Side-chain swaps in a minibinder against a Cucumis aspartic protease inhibitor

The binder covers a surface of the Cucumis aspartic protease inhibitor made mostly of β-strands, with loops at its edges. Valines, an isoleucine and a tyrosine lie there among polar serines, threonines and asparagines. Every structure and outcome described here is computed, and none has been confirmed by experiment.

Target sequence: MADGTSIVIGTSNSITKDDPKVIEMAEYAIREQNQDLILNSVADGQIVKVFLSGNTYYNLVILAHHPHTFQGFYNATVLENTSKNVKVVVSFVPLP

Starting binder, a helical chain of 64 residues: MSEKYKEEYRRIIKKFASILMNADNPKVREAILKDIESLVKNGGVGAVQRLLAVLKEYVKEKEQ

Computed backbone of the complex, before any changes:
């Protein structure tokens, strides 16, 4: 029996572009890095909710570009806890 | 089915380890470590517990 921790995993394949919460997190991650970076799409994502802490991690693969450059992939992780009013970009890393 | 769940679980924990090592904020690192520990305690896979021990040492070293 679960004693206080559960993992909720959302795969990105069916919901990435249509999920307003995922788009919100991608835009937030980009905004926190550089206002010049423009979101093209969210290509993949994984949502993990940790029951004991109430923390939700949005692990996203983002397609984005700067003006006048080719688009690139980024791995972005956003940590949210709405009960504690916490929202932070944990990491934002270009992918090869 | 139990083995498939354990493999997915291992993958999630390894992802969290990577996320922890990319975090620059000490409070964020501590929060992630506590979440990893919570996940490992309830999942209980030996290789993952060794990873948790490594991550605890990493965080301790960073906080010196």
């Amino acid at each position: 029996m679960a004693d206080g921790t559960s993992i909720v995993i959302g795969t990105s394949n069916s919901i990435t572009k249509d999920d307003p919460k995922v788009i919100e997190m991608a835009e937030y991650a980009i905004r926190e890095q550089n206002q010049d970076l423009i979101l093209n799409s969210v290509a993949d994502g994984q949502i993990v909710k940790v029951f004991l802490s109430g923390n939700t991690y949005y692990n996203l693969v983002i397609l984005a570009h700067h003006p006048h450059t080719f688009q690139g992939f980024y791995n972005a992780t956003v940590l949210e806890n709405t009960s504690k009013n916490v929202k932070v970009v944990v990491s934002f890393v270009p992918l090869p | 089915m139990s083995e498939k769940y354990k493999e997915e679980y291992r993958r999630i924990i390894k992802k969290f380890a990577s996320i922890l090592m990319n975090a620059d904020n000490p409070k964020v690192r501590e929060a992630i470590l506590k979440d990893i520990e919570s996940l490992v305690k309830n999942g209980g896979v030996g290789a993952v517990q060794r990873l948790l021990a490594v991550l605890k040492e990493y965080v301790k070293e960073k906080e010196q």

At the start, the binder's first helix rests I12 on target I9, K15 on target N59, F16 on target V48 and Y57, and I19 on target T77 and V90. Its second helix sets V28 against target V88 and V90, and I32 against target Y57. Binder D35 lies against target V50 and Y57 and hydrogen-bonds to target S53, N55 and Y57. All swaps are in the binder, and each mutant is built from and compared with the working design, the best sequence up to that point.

1. The mutant with Y9→R and F16→Y, both in the first helix, is predicted to bind far worse and is dropped. Y9 has no stable contact to lose, whereas F16 lies on target V48 and Y57. The mutant cannot be placed reliably on the target. A hydroxyl may be unwelcome in that greasy contact, but the new arginine could also be responsible.

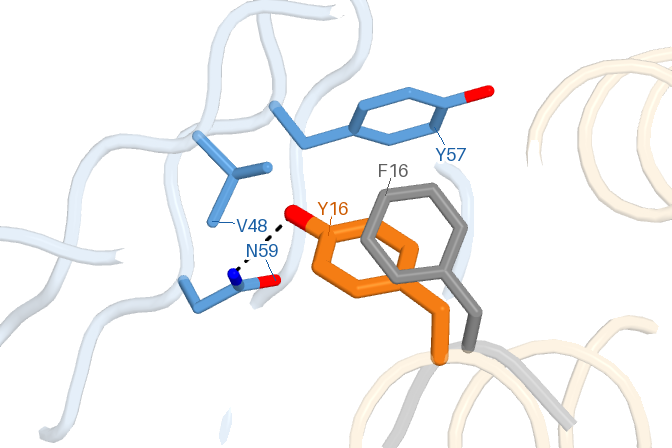
F16→Y beside target V48, Y57 and N59, with the old side chain gray, the new one orange and target residues blue. Each close-up shows one of several predicted models, with close polar atoms joined by dashes; the text follows the consensus of the predictions, so the two can differ.

2. With I32→F in the second helix, computed binding goes down sharply, so isoleucine stays. It sits against the ring of target Y57, and with phenylalanine no dependable complex emerges. Both side chains are hydrophobic, which suggests a problem of shape: the larger, rigid ring may not fit.

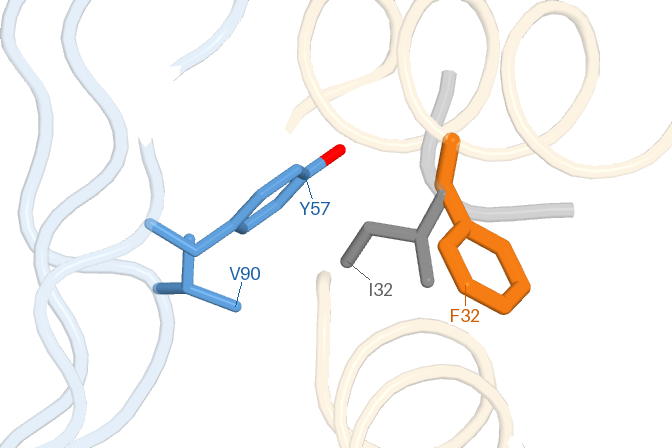
I32→F with target Y57 and V90.

3. K15→R in the first helix is predicted to be neutral and is not adopted. Lysine leans on target N59, while arginine only grazes N59 and Q46. The swap preserves a long, positively charged side chain, and the looser contact appears to cost little.

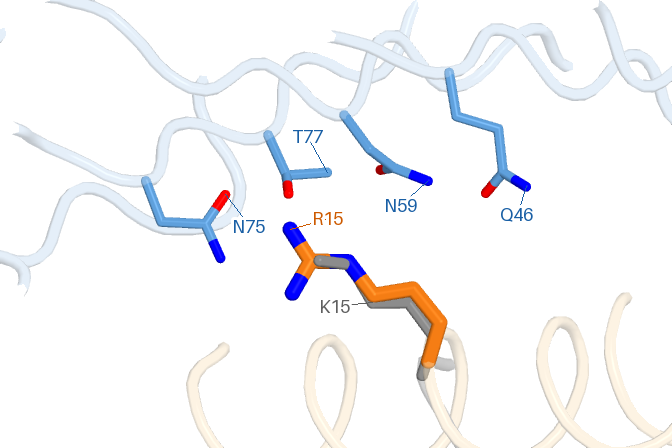
K15→R near target Q46, N59, N75 and T77.

4. Y5→E and I19→M go into the first helix together, and predicted affinity rises. Position 5 makes no lasting target contact in either form. At position 19, isoleucine touches target T77 and V90, whereas methionine keeps T77 and trades V90 for Y57. Its flexible, unbranched chain plausibly reaches the aromatic ring more easily, although neither swap is tried alone. Both enter the working design.

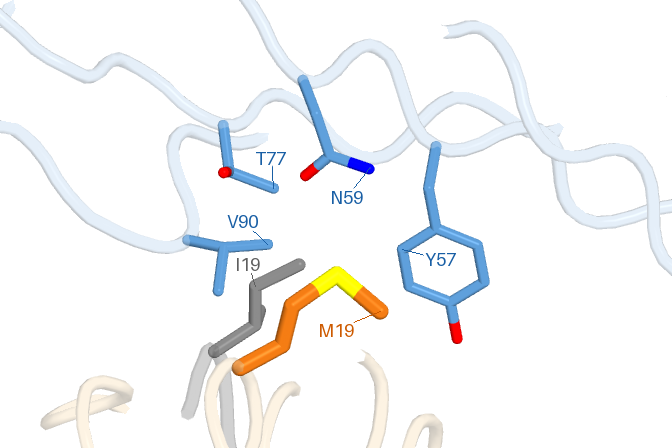
I19→M among target Y57, N59, T77 and V90.

5. Pairing R11→H with F16→Y in the first helix is predicted to be strongly deleterious, and neither is kept. R11 only brushes target Q46, but F16 now covers target V48, V50 and Y57. The mutant has no reliable binding position. Tyrosine is common to this mutant and the first, which casts suspicion on its hydroxyl without isolating it as the cause.

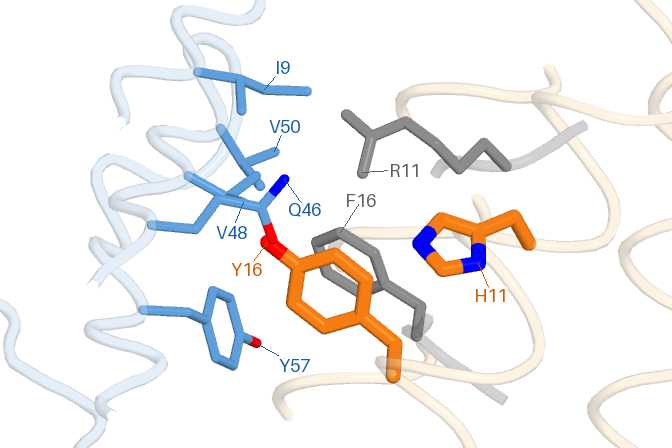
F16→Y and R11→H, overlaid on the earlier design's pose, with target I9, Q46, V48, V50 and Y57.

6. After N22→Q in the first helix, predicted affinity holds about level, and the working design retains asparagine. That residue skims target V90 and S91, while glutamine, longer by a methylene, forms a hydrogen bond to S91. The bond may do little more than replace those that both groups could make with water.

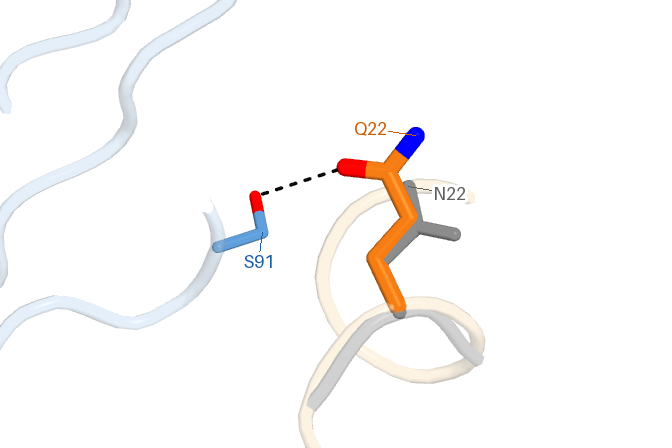
N22→Q next to target S91.

7. The mutant with F16→L in the first helix is predicted to bind better and becomes the working design. Leucine keeps target V48 and Y57 but gives up V50. Elsewhere, binder Y9 now packs against target I9 and hydrogen-bonds to its backbone, and binder I12 gains target T11. The smaller hydrophobic side chain may let the helix settle more closely along the surface.

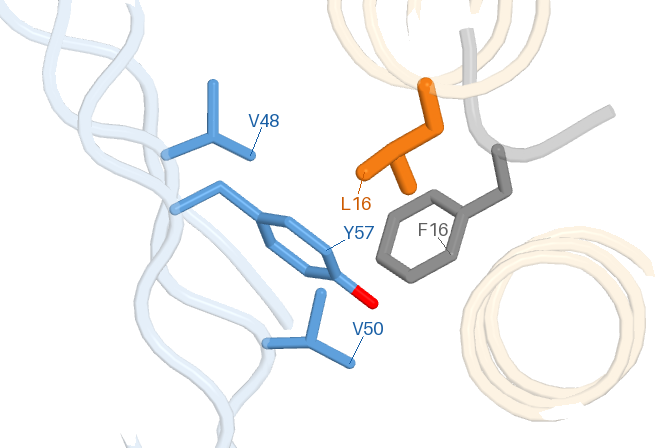
F16→L with target V48, V50 and Y57.

8. The next mutant combines M19→Q in the first helix, A23→P in the following loop, and D35→F and N42→R in the second helix. Predicted affinity falls steeply, and all are discarded. Beforehand, M19 rests on target Y57, N59 and T77, A23 grazes target V90, and N42 meets target I9. Afterwards no convincing complex forms. Phenylalanine cannot reproduce the hydrogen bonds from D35 to target S53, N55 and Y57, a plausible cost, but any of the swaps could contribute.

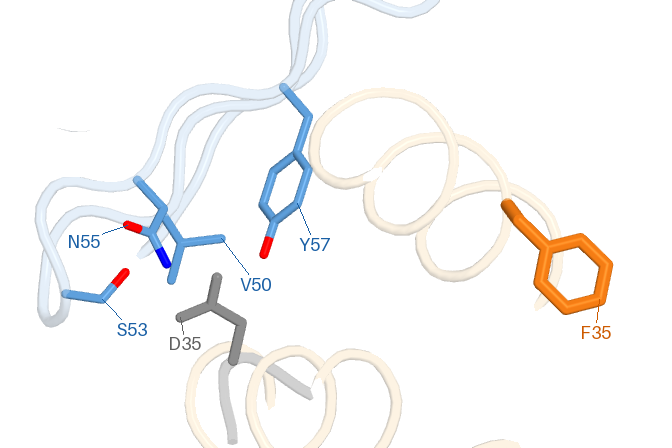
D35→F, overlaid on the earlier design's pose, with target V50, S53, N55 and Y57.

9. Computed binding goes up with Y9→L in the first helix, and the swap is carried forward. Leucine still packs against target I9, though it cannot make tyrosine's hydrogen bond to the backbone there. Binder L39 also gains contact with target V50. A snug fit between aliphatic side chains seems to be worth more here than the lost bond.

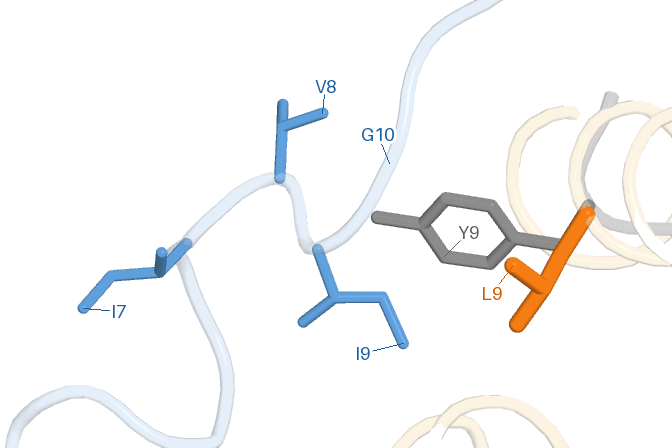
Y9→L alongside target I7, V8, I9 and G10.

10. L39→V in the second helix and R50→G in the third are together predicted to be neutral, so neither is retained. The shorter valine holds target I9 but loses V50, and binder position 50 stays clear of the target. Binder E8 gains a hydrogen bond to the backbone of target S12, and binder K15 settles on target Q46 and V48. Meanwhile binder L16 leaves target V48 and binder M19 leaves target N59. These gains and losses may roughly cancel.

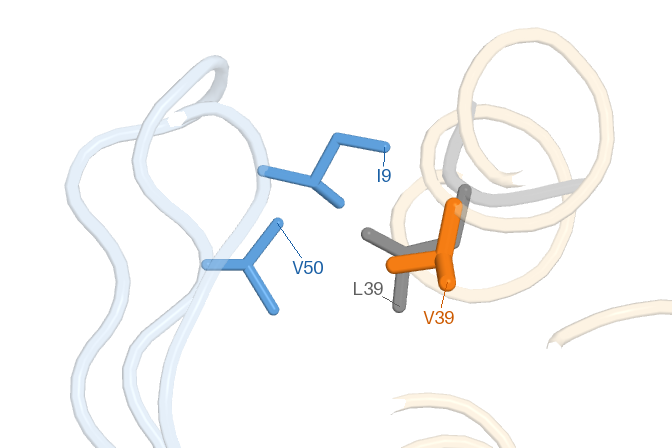
L39→V with target I9 and V50.

11. Introducing I12→V and M19→R into the first helix makes computed binding go down a long way, and the working design stands. Position 12 moves from target T11 and S12 to V48, which binder L16 no longer touches. Arginine contacts and hydrogen-bonds to target T77 but abandons methionine's other partners, Y57 and N59. The new bond apparently cannot repay the lost packing, though the blame cannot be divided between the swaps.

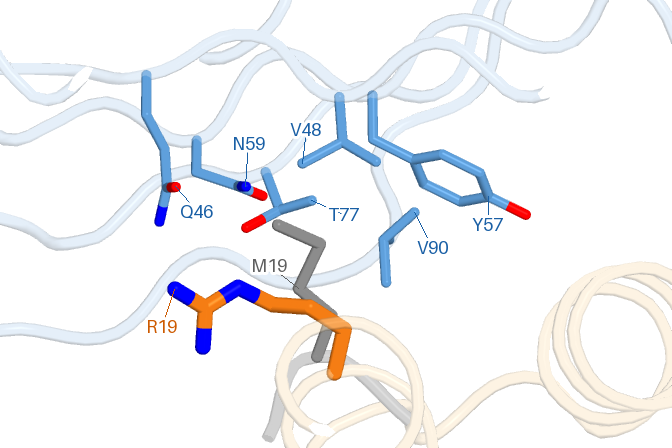
M19→R among target Q46, V48, Y57, N59, T77 and V90.

12. L16→E in the first helix plus L39→Q in the second gives a mutant predicted to bind much worse, which is set aside. L16 covers target V48 and Y57, and L39 covers target I9 and V50. With both replaced, the binder has no trustworthy placement. Burying a charge and an amide against these largely nonpolar partners would probably strip away water with little in return.

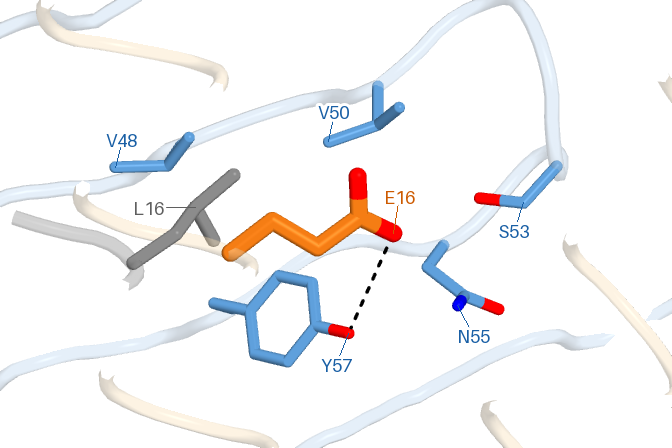
L16→E near target V48, V50, S53, N55 and Y57.

13. With L16→M and N22→R in the first helix, and V28→I and I32→S in the second, predicted affinity falls heavily, and none is kept. Methionine adds target V50 to leucine's V48 and Y57, arginine hydrogen-bonds to target N75 instead of skimming V90 and S91, and I28 retains target V88 and V90. Binder D24 even gains a backbone-to-backbone hydrogen bond with target V90. Serine replaces isoleucine's packing on target Y57 with a hydrogen bond. That lost nonpolar cover is a possible cause, but the contacts do not clearly explain so large a decline.

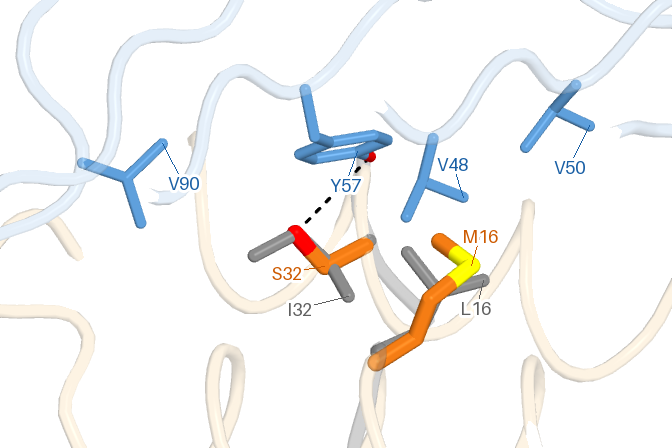
L16→M and I32→S with target V48, V50, Y57 and V90.

14. A23→I, in the loop after the first helix, is predicted to be highly deleterious, so alanine remains. It makes only glancing contact with target V90, yet isoleucine leaves the binder without a credible bound position. A bulky, branched side chain may crowd the target or distort the turn. The earlier proline mutant is consistent with a sensitive loop.

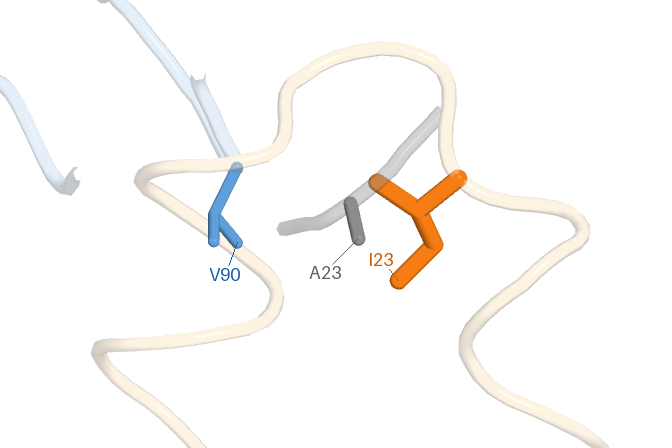
A23→I, overlaid on the earlier design's pose, beside target V90.

15. K15→I in the first helix and A31→I in the second leave computed binding essentially unchanged and are passed over. K15 lightly touches target S12, Q46 and V48, and its replacement packs on Q46. A31 just reaches target Y57 and L79, and its replacement packs on L79. Firmer contact at these apparently peripheral sites brings no net benefit.

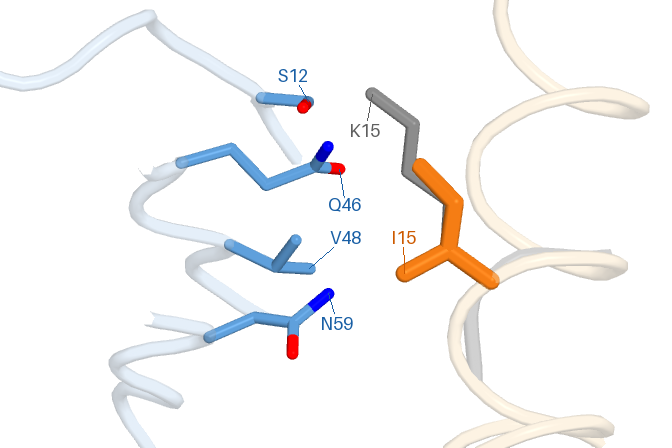
K15→I near target S12, Q46, V48 and N59.

16. R10→E and N22→Q in the first helix, L39→I in the second and V45→L in the next loop are jointly predicted to be beneficial, and all join the working design. Binder positions 10 and 45 have no persistent target contact before or after. Isoleucine keeps leucine's partners, target I9 and V50, and glutamine again hydrogen-bonds to target S91, as it did when predicted to be neutral on its own. A subtler fit or a steadier binder fold could be responsible, but the contacts do not single out a cause.

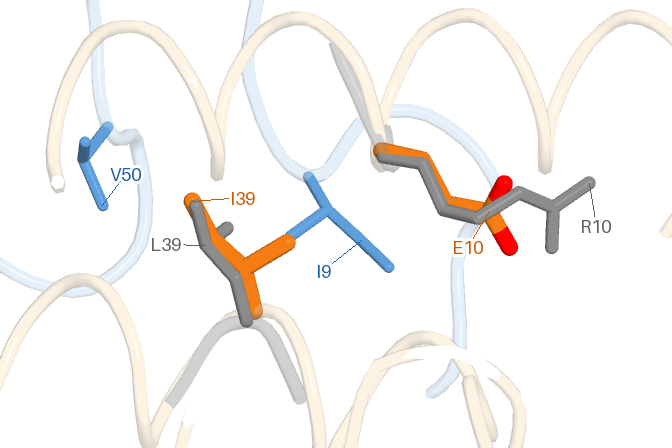
L39→I and R10→E with target I9 and V50.

17. For I12→R in the first helix, computed binding goes down dramatically, and isoleucine is kept. It lies along target G10, T11 and S12, whereas arginine reaches to target I7 and V48 and hydrogen-bonds to the I7 backbone. The binder shifts: its K15 gains a hydrogen bond to target Q46, but its L9, I39 and N42 all lose target I9. Accommodating the long, charged side chain seems to pull that cluster away.

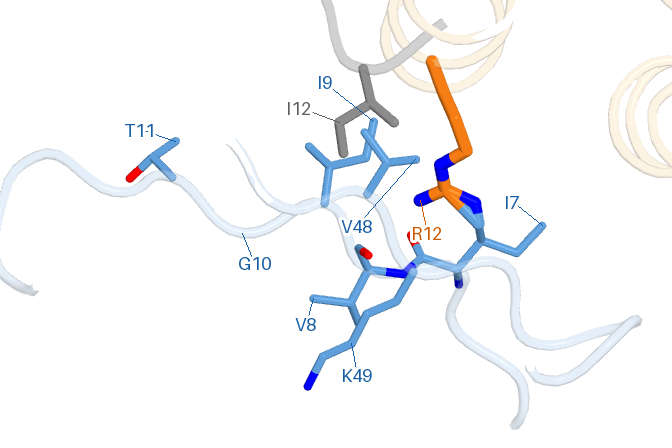
I12→R with target I7, V8, I9, G10, T11, V48 and K49.

The best design overall is mutant 16, which carries Y5→E, Y9→L, R10→E, F16→L, I19→M, N22→Q, L39→I and V45→L. It is predicted to bind far better than the starting binder, and its interface is modelled with confidence.

Final binder: MSEKEKEELERIIKKLASMLMQADNPKVREAILKDIESIVKNGGLGAVQRLLAVLKEYVKEKEQ

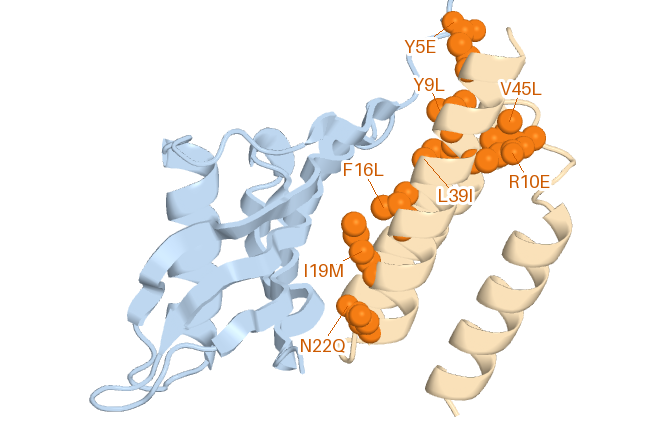
The whole final complex, with the target pale blue, the binder pale orange and side chains that differ from the start as orange spheres.

The predictions favor medium-sized aliphatic side chains over this target's exposed nonpolar patches. Around target Y57, that means binder L16, which also covers V48, together with I32 and a flexible M19 that spans to N59 and T77. Target I9 is enclosed by binder L9, I39 and N42, with I39 also reaching V50. Binder I12 lies along target G10 to S12, and V28 covers target V88 and V90. The main polar anchor appears to be binder D35, bonded to target S53, N55 and Y57, although it is never swapped alone. Binder positions 15 and 22 tolerate conservative changes.

The predictions argue most directly against an aromatic ring at binder position 32, arginine at 12 and a bulky residue in place of A23. Combined swaps also caution against polar or charged side chains at 16, 19, 32 and 39. Across this surface, the modelled results favor well-fitted packing over an extra hydrogen bond gained at its expense.